The target is a ribbon-helix-helix domain-containing protein from Alphaproteobacteria.

Target sequence: MSNQIKKTIVLSGHNTSIALEKEFWVQLKKITSKGNLKLDDLIQKIDKKDRKGSLASEIRVYILKSIENDRKDTSNKL

Starting minibinder: SAKIRLLRMLQRALRRQLARTQRRLRQTQQQGQGGAQQRQQRRARALIRILREALRLGALMLREEMD

The predicted pose of the binder on its target:
């Protein structure tokens, strides 16, 4: 319920504070480990110049799309 | 299932964000039509569209995982 964890990420030379549920931080760590990325680099990639909403909302949408891509990953998997 | 639980957590978080954004849009519309309010309204509407599409995708993914 109130399991949000606040982390400070460096974006474009600035410290940015992001609050996400613990489970979403875990998913981001899985994505970065699989892709050999640092967390700050992944979040910088998500934080586009034309962002329409808050960074937290963009990250949540990104996680959803990552799960979708895993499902669609040429997936005739059994 | 862990995937179903994660998808449900995402759905709840995205629904909360959608509700907050819709509420902010209504409040901004009640405050008038200055240039700053119009820019905020356009951003809120764009975010609402993104969140609604994401919620639709998540619902489809949940139905497939549960069935």
């Amino acid at each position: 319920m109130s399991n949000q964890i606040k982390k400070t990420i460096v974006l474009s030379g600035h410290n940015t504070s992001i609050a996400l549920e613990k489970e979403f931080w875990v998913q981001l760590k899985k994505i970065t480990s699989k892709g050999n990325l640092k967390l700050d680099d992944l979040i910088q990639k998500i934080d586009k110049k034309d962002r329409k909403g808050s960074l937290a909302s963009e990250i949540r949408v990104y996680i959803l799309k990552s799960i979708e891509n895993d499902r669609k990953d040429t997936s005739n998997k059994l | 299932s862990a995937k179903i639980r994660l998808l449900r957590m995402l759905q709840r978080a995205l629904r909360r964000q959608l509700a907050r954004t819709q509420r902010r849009l209504r409040q901004t519309q009640q405050q008038g039509q200055g240039g700053a309010q119009q820019r905020q309204q356009r951003r809120a509407r764009a975010l609402i569209r993104i969140l609604r599409e994401a919620l639709r995708l998540g619902a489809l993914m949940l139905r497939e995982e549960m069935d």

All structures and binding outcomes here are computed predictions, not measurements.

## Variant 1: L7N+E65Q

Problem: Binder Leu7 rests against target Ile67, while binder Glu65 grazes target Arg71. Does L7N+E65Q improve predicted binding?

Solution: No, predicted binding is far worse, and the starting design remains the running best. No reliable bound arrangement emerges. Polar asparagine may suit Ile67 poorly, but either mutation could be responsible.

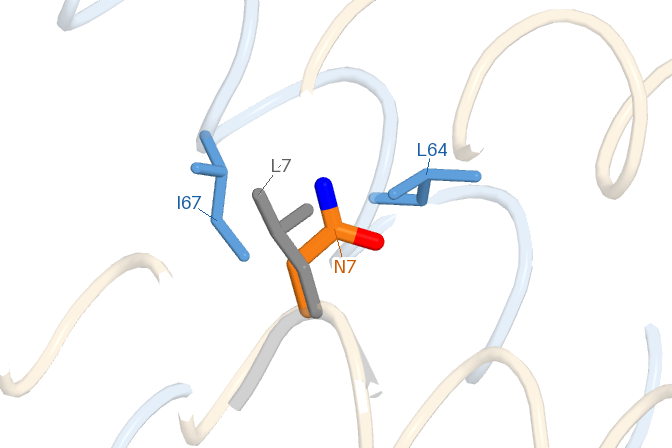
L7N near target Leu64 and Ile67, with the old side chain gray, the new one orange and target residues blue. Here and below, any dashes link polar atoms that lie close in one sampled model; the description keeps to bonds found in a majority of the models.

## Variant 2: M61D

Problem: Met61, on the binder's second helix, contacts target Leu64, Ile67 and Glu68. Does M61D push predicted affinity up or down?

Solution: Down, steeply, and the binder cannot be placed with confidence. Aspartate probably pays for bringing a negative charge beside two hydrophobic side chains and a glutamate.

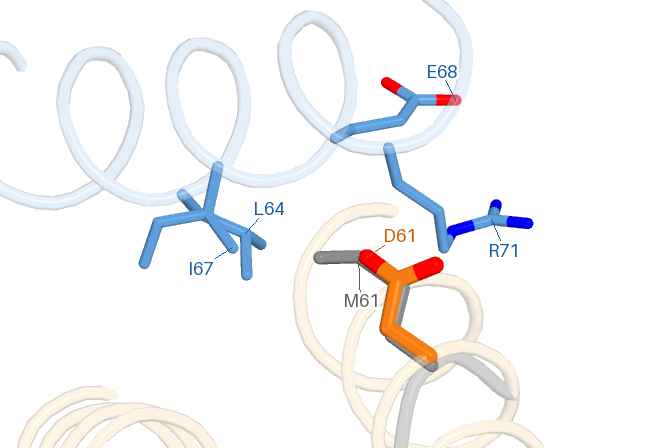
M61D, overlaid on the earlier pose, beside target Leu64, Ile67, Glu68 and Arg71.

## Variant 3: Q17F

Problem: Gln17, on the binder's first helix, touches target Ser57. Could Q17F tighten the modelled hold?

Solution: No, the modelled hold is far looser, with no dependable pose. A bulky, nonpolar ring may fit badly at this polar spot.

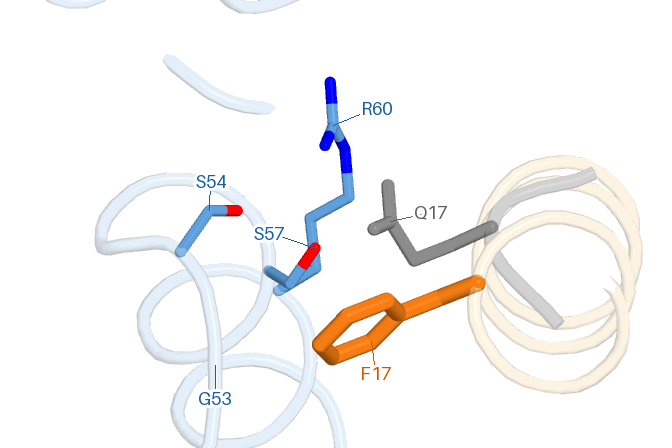
Q17F near target Ser54, Ser57 and Arg60.

## Variant 4: K3M

Problem: Lys3, early in the binder's first helix, only brushes target Ile67. Does K3M give the target a stronger predicted partner than the running best?

Solution: Yes, a stronger one is predicted, and K3M is carried forward. Met3 settles against Ile67, which plausibly prefers an uncharged, hydrophobic neighbor.

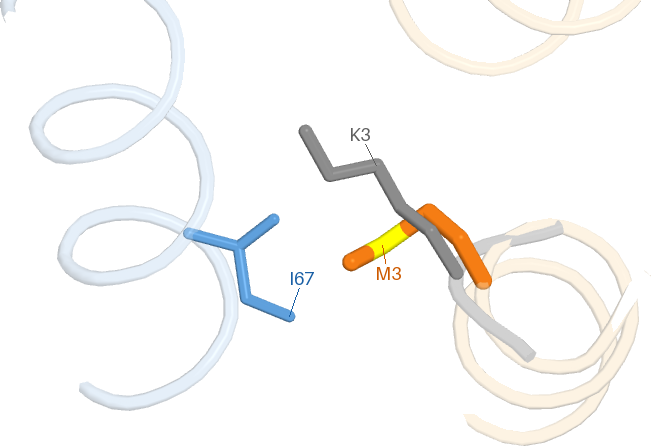
K3M beside target Ile67.

## Variant 5: L10T

Problem: Leu10, on the binder's first helix, nestles among target Phe24, Arg60, Ile63 and Leu64. Does L10T improve predicted binding?

Solution: No, predicted binding is far worse, and no convincing complex forms. Threonine is probably too short and polar for this largely hydrophobic pocket.

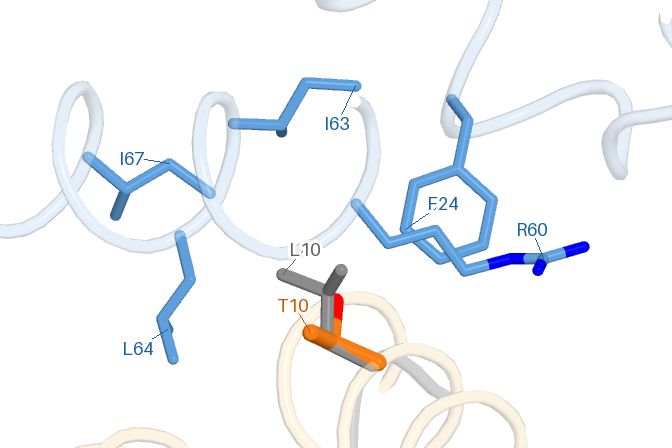
L10T among target Phe24, Arg60, Ile63 and Leu64.

## Variant 6: L47F

Problem: Leu47, on the binder's second helix, meets target loop residues Lys52 and Gly53. Does L47F move computed affinity up or down?

Solution: Up, by a wide margin, so L47F joins K3M in the running best. Phe47 keeps both contacts and reaches target Ser57 and Glu58, suggesting that the larger ring spans the loop and the adjoining helix.

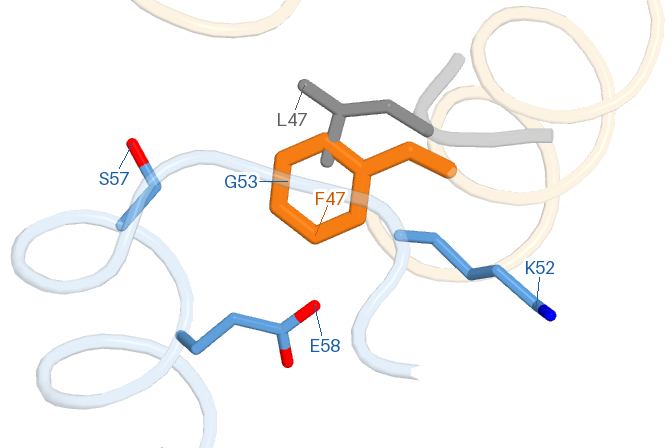
L47F with target Lys52, Gly53, Ser57 and Glu58.

## Variant 7: M3V+L6M

Problem: Binder Met3 touches target Ile67, and binder Leu6 contacts target Phe24, Gln27 and Ile67. Could M3V+L6M tighten the predicted hold?

Solution: No, the predicted hold loosens, and both are dropped. Val3 makes no lasting contact, while Met6 trades target Ile67 for Glu23. Uncovering Ile67 may be the cost, though the two effects cannot be separated.

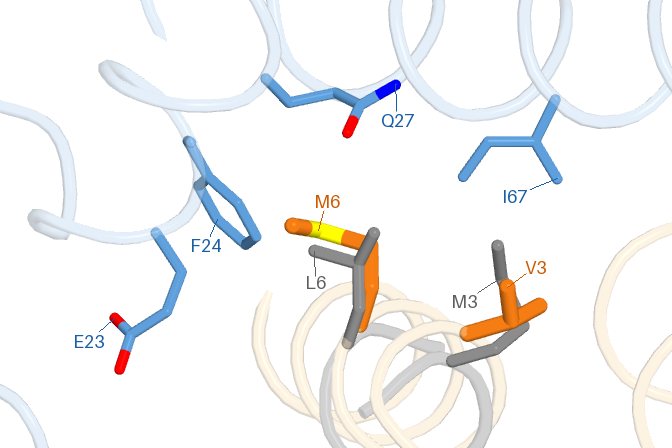
M3V+L6M near target Glu23, Phe24, Gln27 and Ile67.

## Variant 8: R43E

Problem: Arg43, on the binder's second helix, lies against target Lys52. Is R43E expected to make a stronger partner?

Solution: No, a weaker one is expected, so Arg43 stays. Glu43 hardly reaches Lys52. Opposite charges might have attracted, and the contacts do not fully explain the decline.

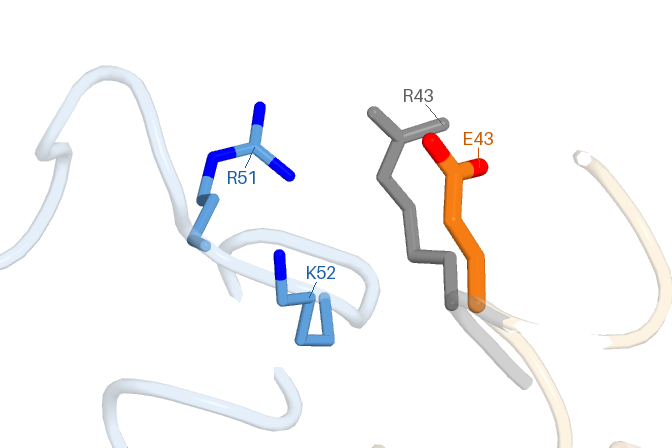
R43E beside target Arg51 and Lys52.

## Variant 9: L57Y

Problem: Leu57, on the binder's second helix, leans on target Glu68. Does L57Y improve modelled binding?

Solution: No, modelled binding stays about the same, and Leu57 is kept. Tyrosine touches the same glutamate, so its ring and hydroxyl apparently add little.

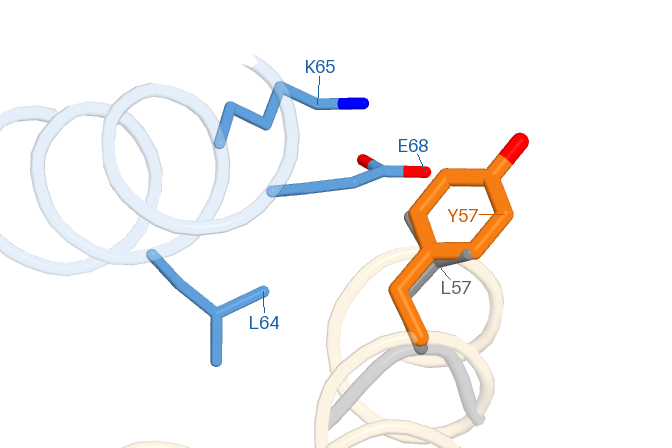
L57Y near target Leu64, Lys65 and Glu68.

## Variant 10: A54Y+M61S

Problem: Binder Ala54 touches target Val61, while binder Met61 covers target Leu64, Ile67, Glu68 and Arg71. Does A54Y+M61S send predicted affinity up or down?

Solution: Far down, and neither is kept. Tyr54 adds contacts with target Leu64 and Lys65. Ser61 hydrogen-bonds to Glu68 and still touches Arg71, but leaves Leu64 and Ile67. The lost hydrophobic packing may outweigh the gains, although the bulky tyrosine could also hurt.

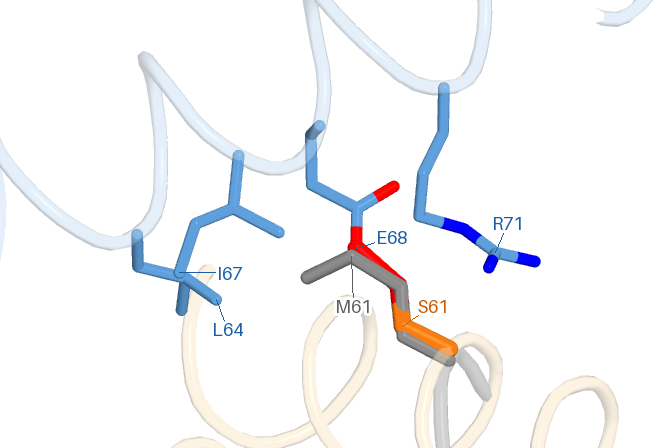
M61S with target Leu64, Ile67, Glu68 and Arg71.

## Variant 11: L10V

Problem: Binder Leu10 occupies the pocket of target Phe24, Arg60, Ile63 and Leu64. Could L10V give a tighter computed hold?

Solution: No, a far looser one is computed. Val10 reaches only Phe24 and Leu64, and binder Leu6 and Leu7 lose packing too. Since valine and threonine both fare poorly, leucine's reach and shape seem to matter beyond hydrophobicity alone.

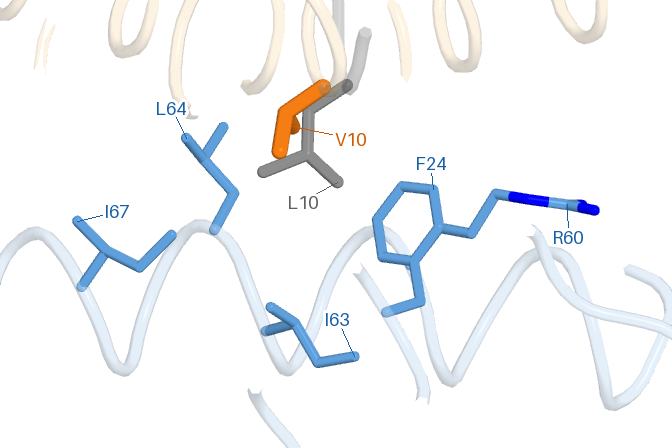
L10V among target Phe24, Arg60, Ile63 and Leu64.

## Variant 12: L10D+M61Y

Problem: Binder Leu10 fills that same pocket, and binder Met61 lies across target Leu64, Ile67, Glu68 and Arg71. Does L10D+M61Y make a stronger predicted partner?

Solution: No, a far weaker one is predicted, without a trustworthy pose. Burying aspartate's charge is a likely cause, but tyrosine's own effect remains unknown.

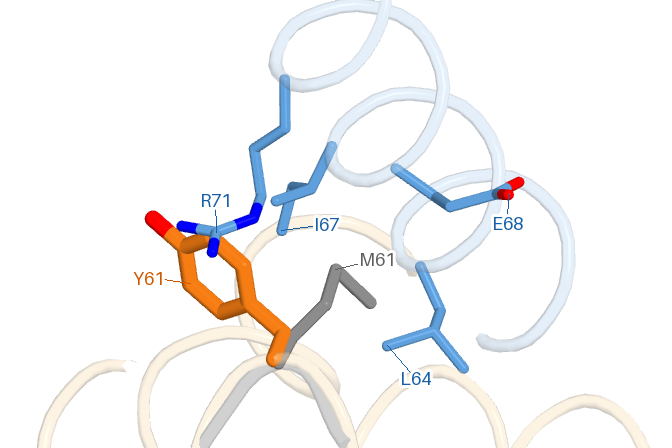
M61Y, overlaid on the earlier pose, beside target Leu64, Ile67, Glu68 and Arg71.

## Variant 13: L6I+F47L

Problem: Binder Leu6 contacts target Phe24, Gln27 and Ile67, while binder Phe47 spans target Lys52, Gly53, Ser57 and Glu58. Does L6I+F47L improve predicted binding?

Solution: No, predicted binding is far worse. Ile6 retains only Gln27, and Leu47 only Gly53. Undoing L47F probably accounts for part of the fall, and isoleucine's different branching may add to it.

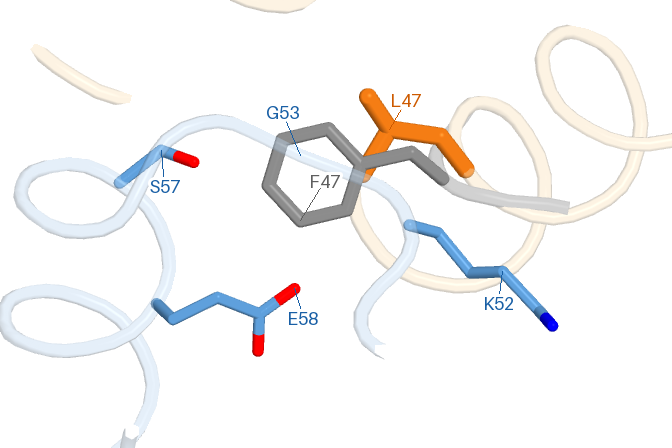
F47L with target Lys52, Gly53, Ser57 and Glu58.

## Variant 14: Q17D+D67Q

Problem: Binder Gln17 hydrogen-bonds to target Ser57, while the binder's terminal Asp67 has no stable target contact. Does Q17D+D67Q push modelled affinity up or down?

Solution: Up, and both mutations enter the running best. Asp17 keeps the hydrogen bond and adds a salt bridge to target Arg60, while Gln67 stays unengaged. The bridge is a plausible explanation, though neither mutation is tested alone.

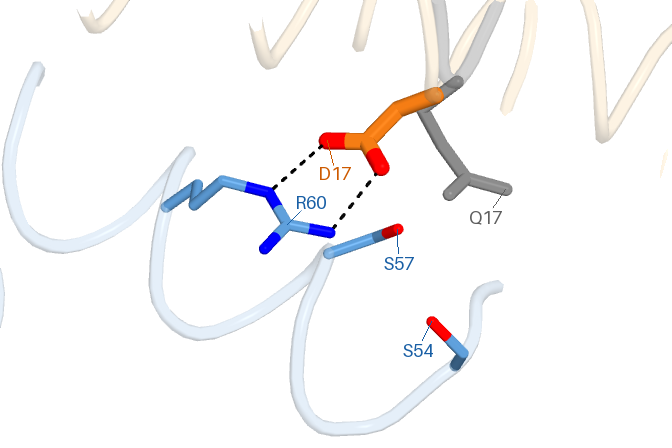
Q17D near target Ser54, Ser57 and Arg60.

## Variant 15: L14M+G58S

Problem: Binder Leu14 sits against target Arg60 and Val61, and binder Gly58 skims target Leu64. Could L14M+G58S tighten the predicted hold?

Solution: No, the predicted hold stays similar, and neither is kept. Met14 exchanges Arg60 for Leu64, which Ser58 also contacts, while binder Leu7 loses target Ile67. Gains and losses may cancel.

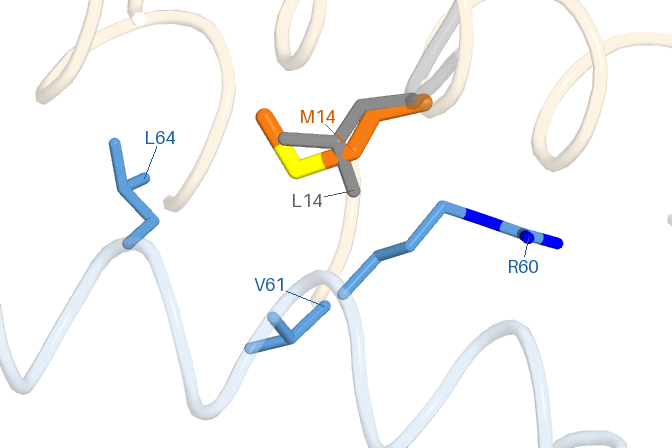
L14M beside target Arg60, Val61 and Leu64.

## Variant 16: M9H

Problem: Met9, on the binder's first helix, touches target Glu21, Glu23 and Phe24. Is M9H expected to make a stronger partner?

Solution: No, a roughly equivalent one is expected, so Met9 stays. His9 keeps those neighbors and hydrogen-bonds to Glu23, perhaps merely replacing a bond to water.

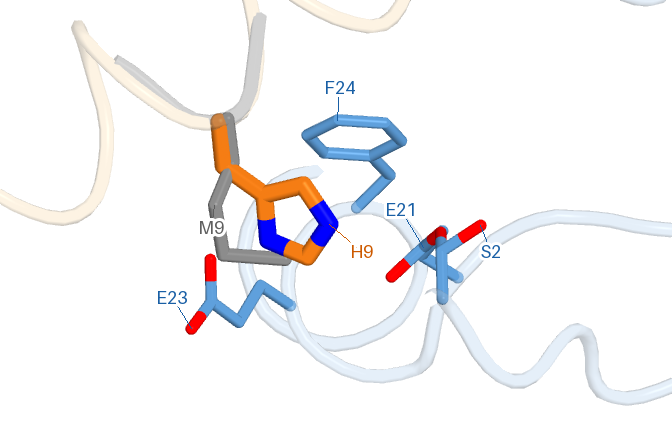
M9H near target Glu21, Glu23 and Phe24.

## Variant 17: L14W+F47H

Problem: Binder Leu14 contacts target Arg60 and Val61, and binder Phe47 now meets target Lys52, Gly53, Ser57, Glu58 and Val61. Does L14W+F47H improve computed binding?

Solution: No, computed binding is far worse. Trp14 adds target Leu64, while His47 hydrogen-bonds to Ser57 but loses Glu58 and Val61. Binder Leu7, Ala13 and Asp17 also lose packing. The smaller, polar histidine, crowding by tryptophan, or both could be responsible.

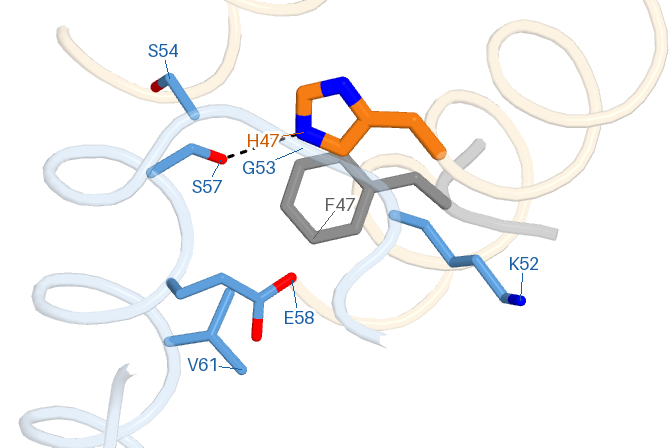
F47H with target Lys52, Gly53, Ser57, Glu58 and Val61.

## Variant 18: T28A

Problem: Thr28, late in the binder's first helix, makes no persistent target contact. Does T28A move predicted affinity up or down?

Solution: Neither direction, it seems, and Thr28 stays. Alanine is also out of the target's reach, which likely explains the indifference.

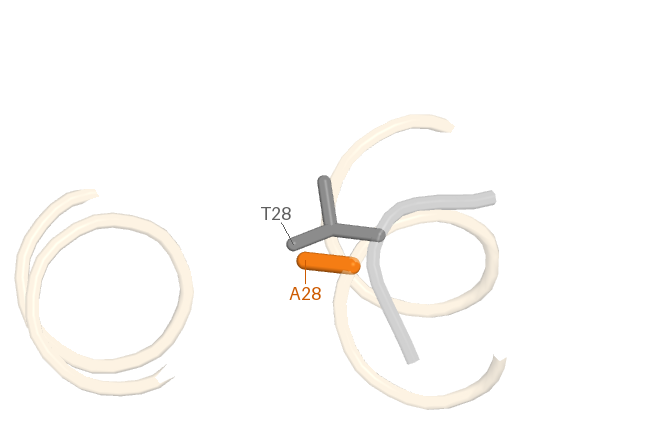
T28A, with no target residue close enough to draw.

## Variant 19: R20D+L60R

Problem: Binder Arg20 hydrogen-bonds to target Ser57 near the like charge of target Arg60, while binder Leu60 has no regular target partner. Could R20D+L60R tighten the modelled hold?

Solution: No, the modelled hold stays similar, and the running best stands. Asp20 disengages, and the binder's new Arg60 forms a salt bridge with target Glu68. Losing the hydrogen bond may offset the new bridge and the relief from repulsion.

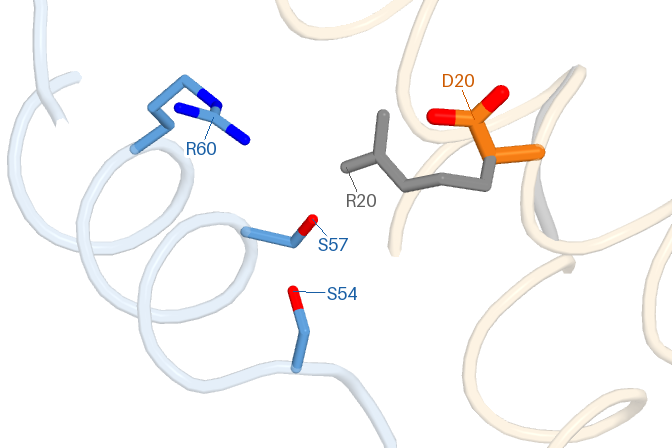
R20D near target Ser54, Ser57 and Arg60.

## What the predictions favor

The best design overall carries K3M+Q17D+L47F+D67Q and is predicted to bind far better than the start.

Final sequence: SAMIRLLRMLQRALRRDLARTQRRLRQTQQQGQGGAQQRQQRRARAFIRILREALRLGALMLREEMQ

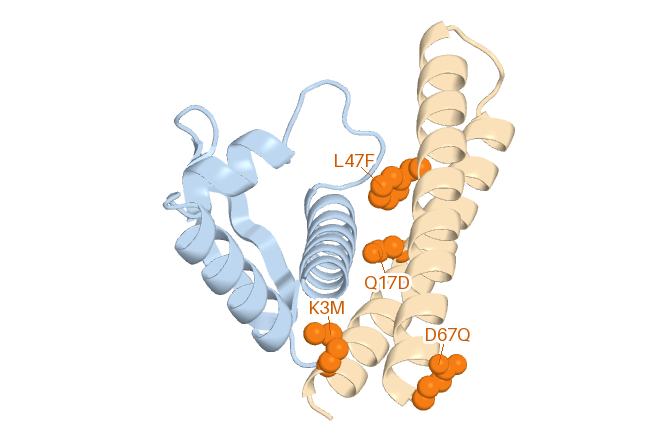
The final complex, with the target pale blue, the binder pale orange and the side chains of K3M+Q17D+L47F+D67Q as orange spheres.

The predictions favor hydrophobic cover over target Phe24, Ile63, Leu64 and Ile67, supplied by binder Leu10 and Met61 with support from Met3 and Leu6. They also favor phenylalanine at binder position 47, reaching from the target's Lys52 loop onto the next helix. At binder position 17, they appear to prefer a polar side chain, with aspartate engaging both target Ser57 and Arg60.

Binder positions 9, 28 and 57 tolerate the mutations tried, and an extra hydrogen bond or salt bridge does not guarantee a predicted gain. The predictions argue against shorter or polar side chains at binder positions 10 and 61, phenylalanine at 17, glutamate at 43, and giving up the phenyl ring at 47.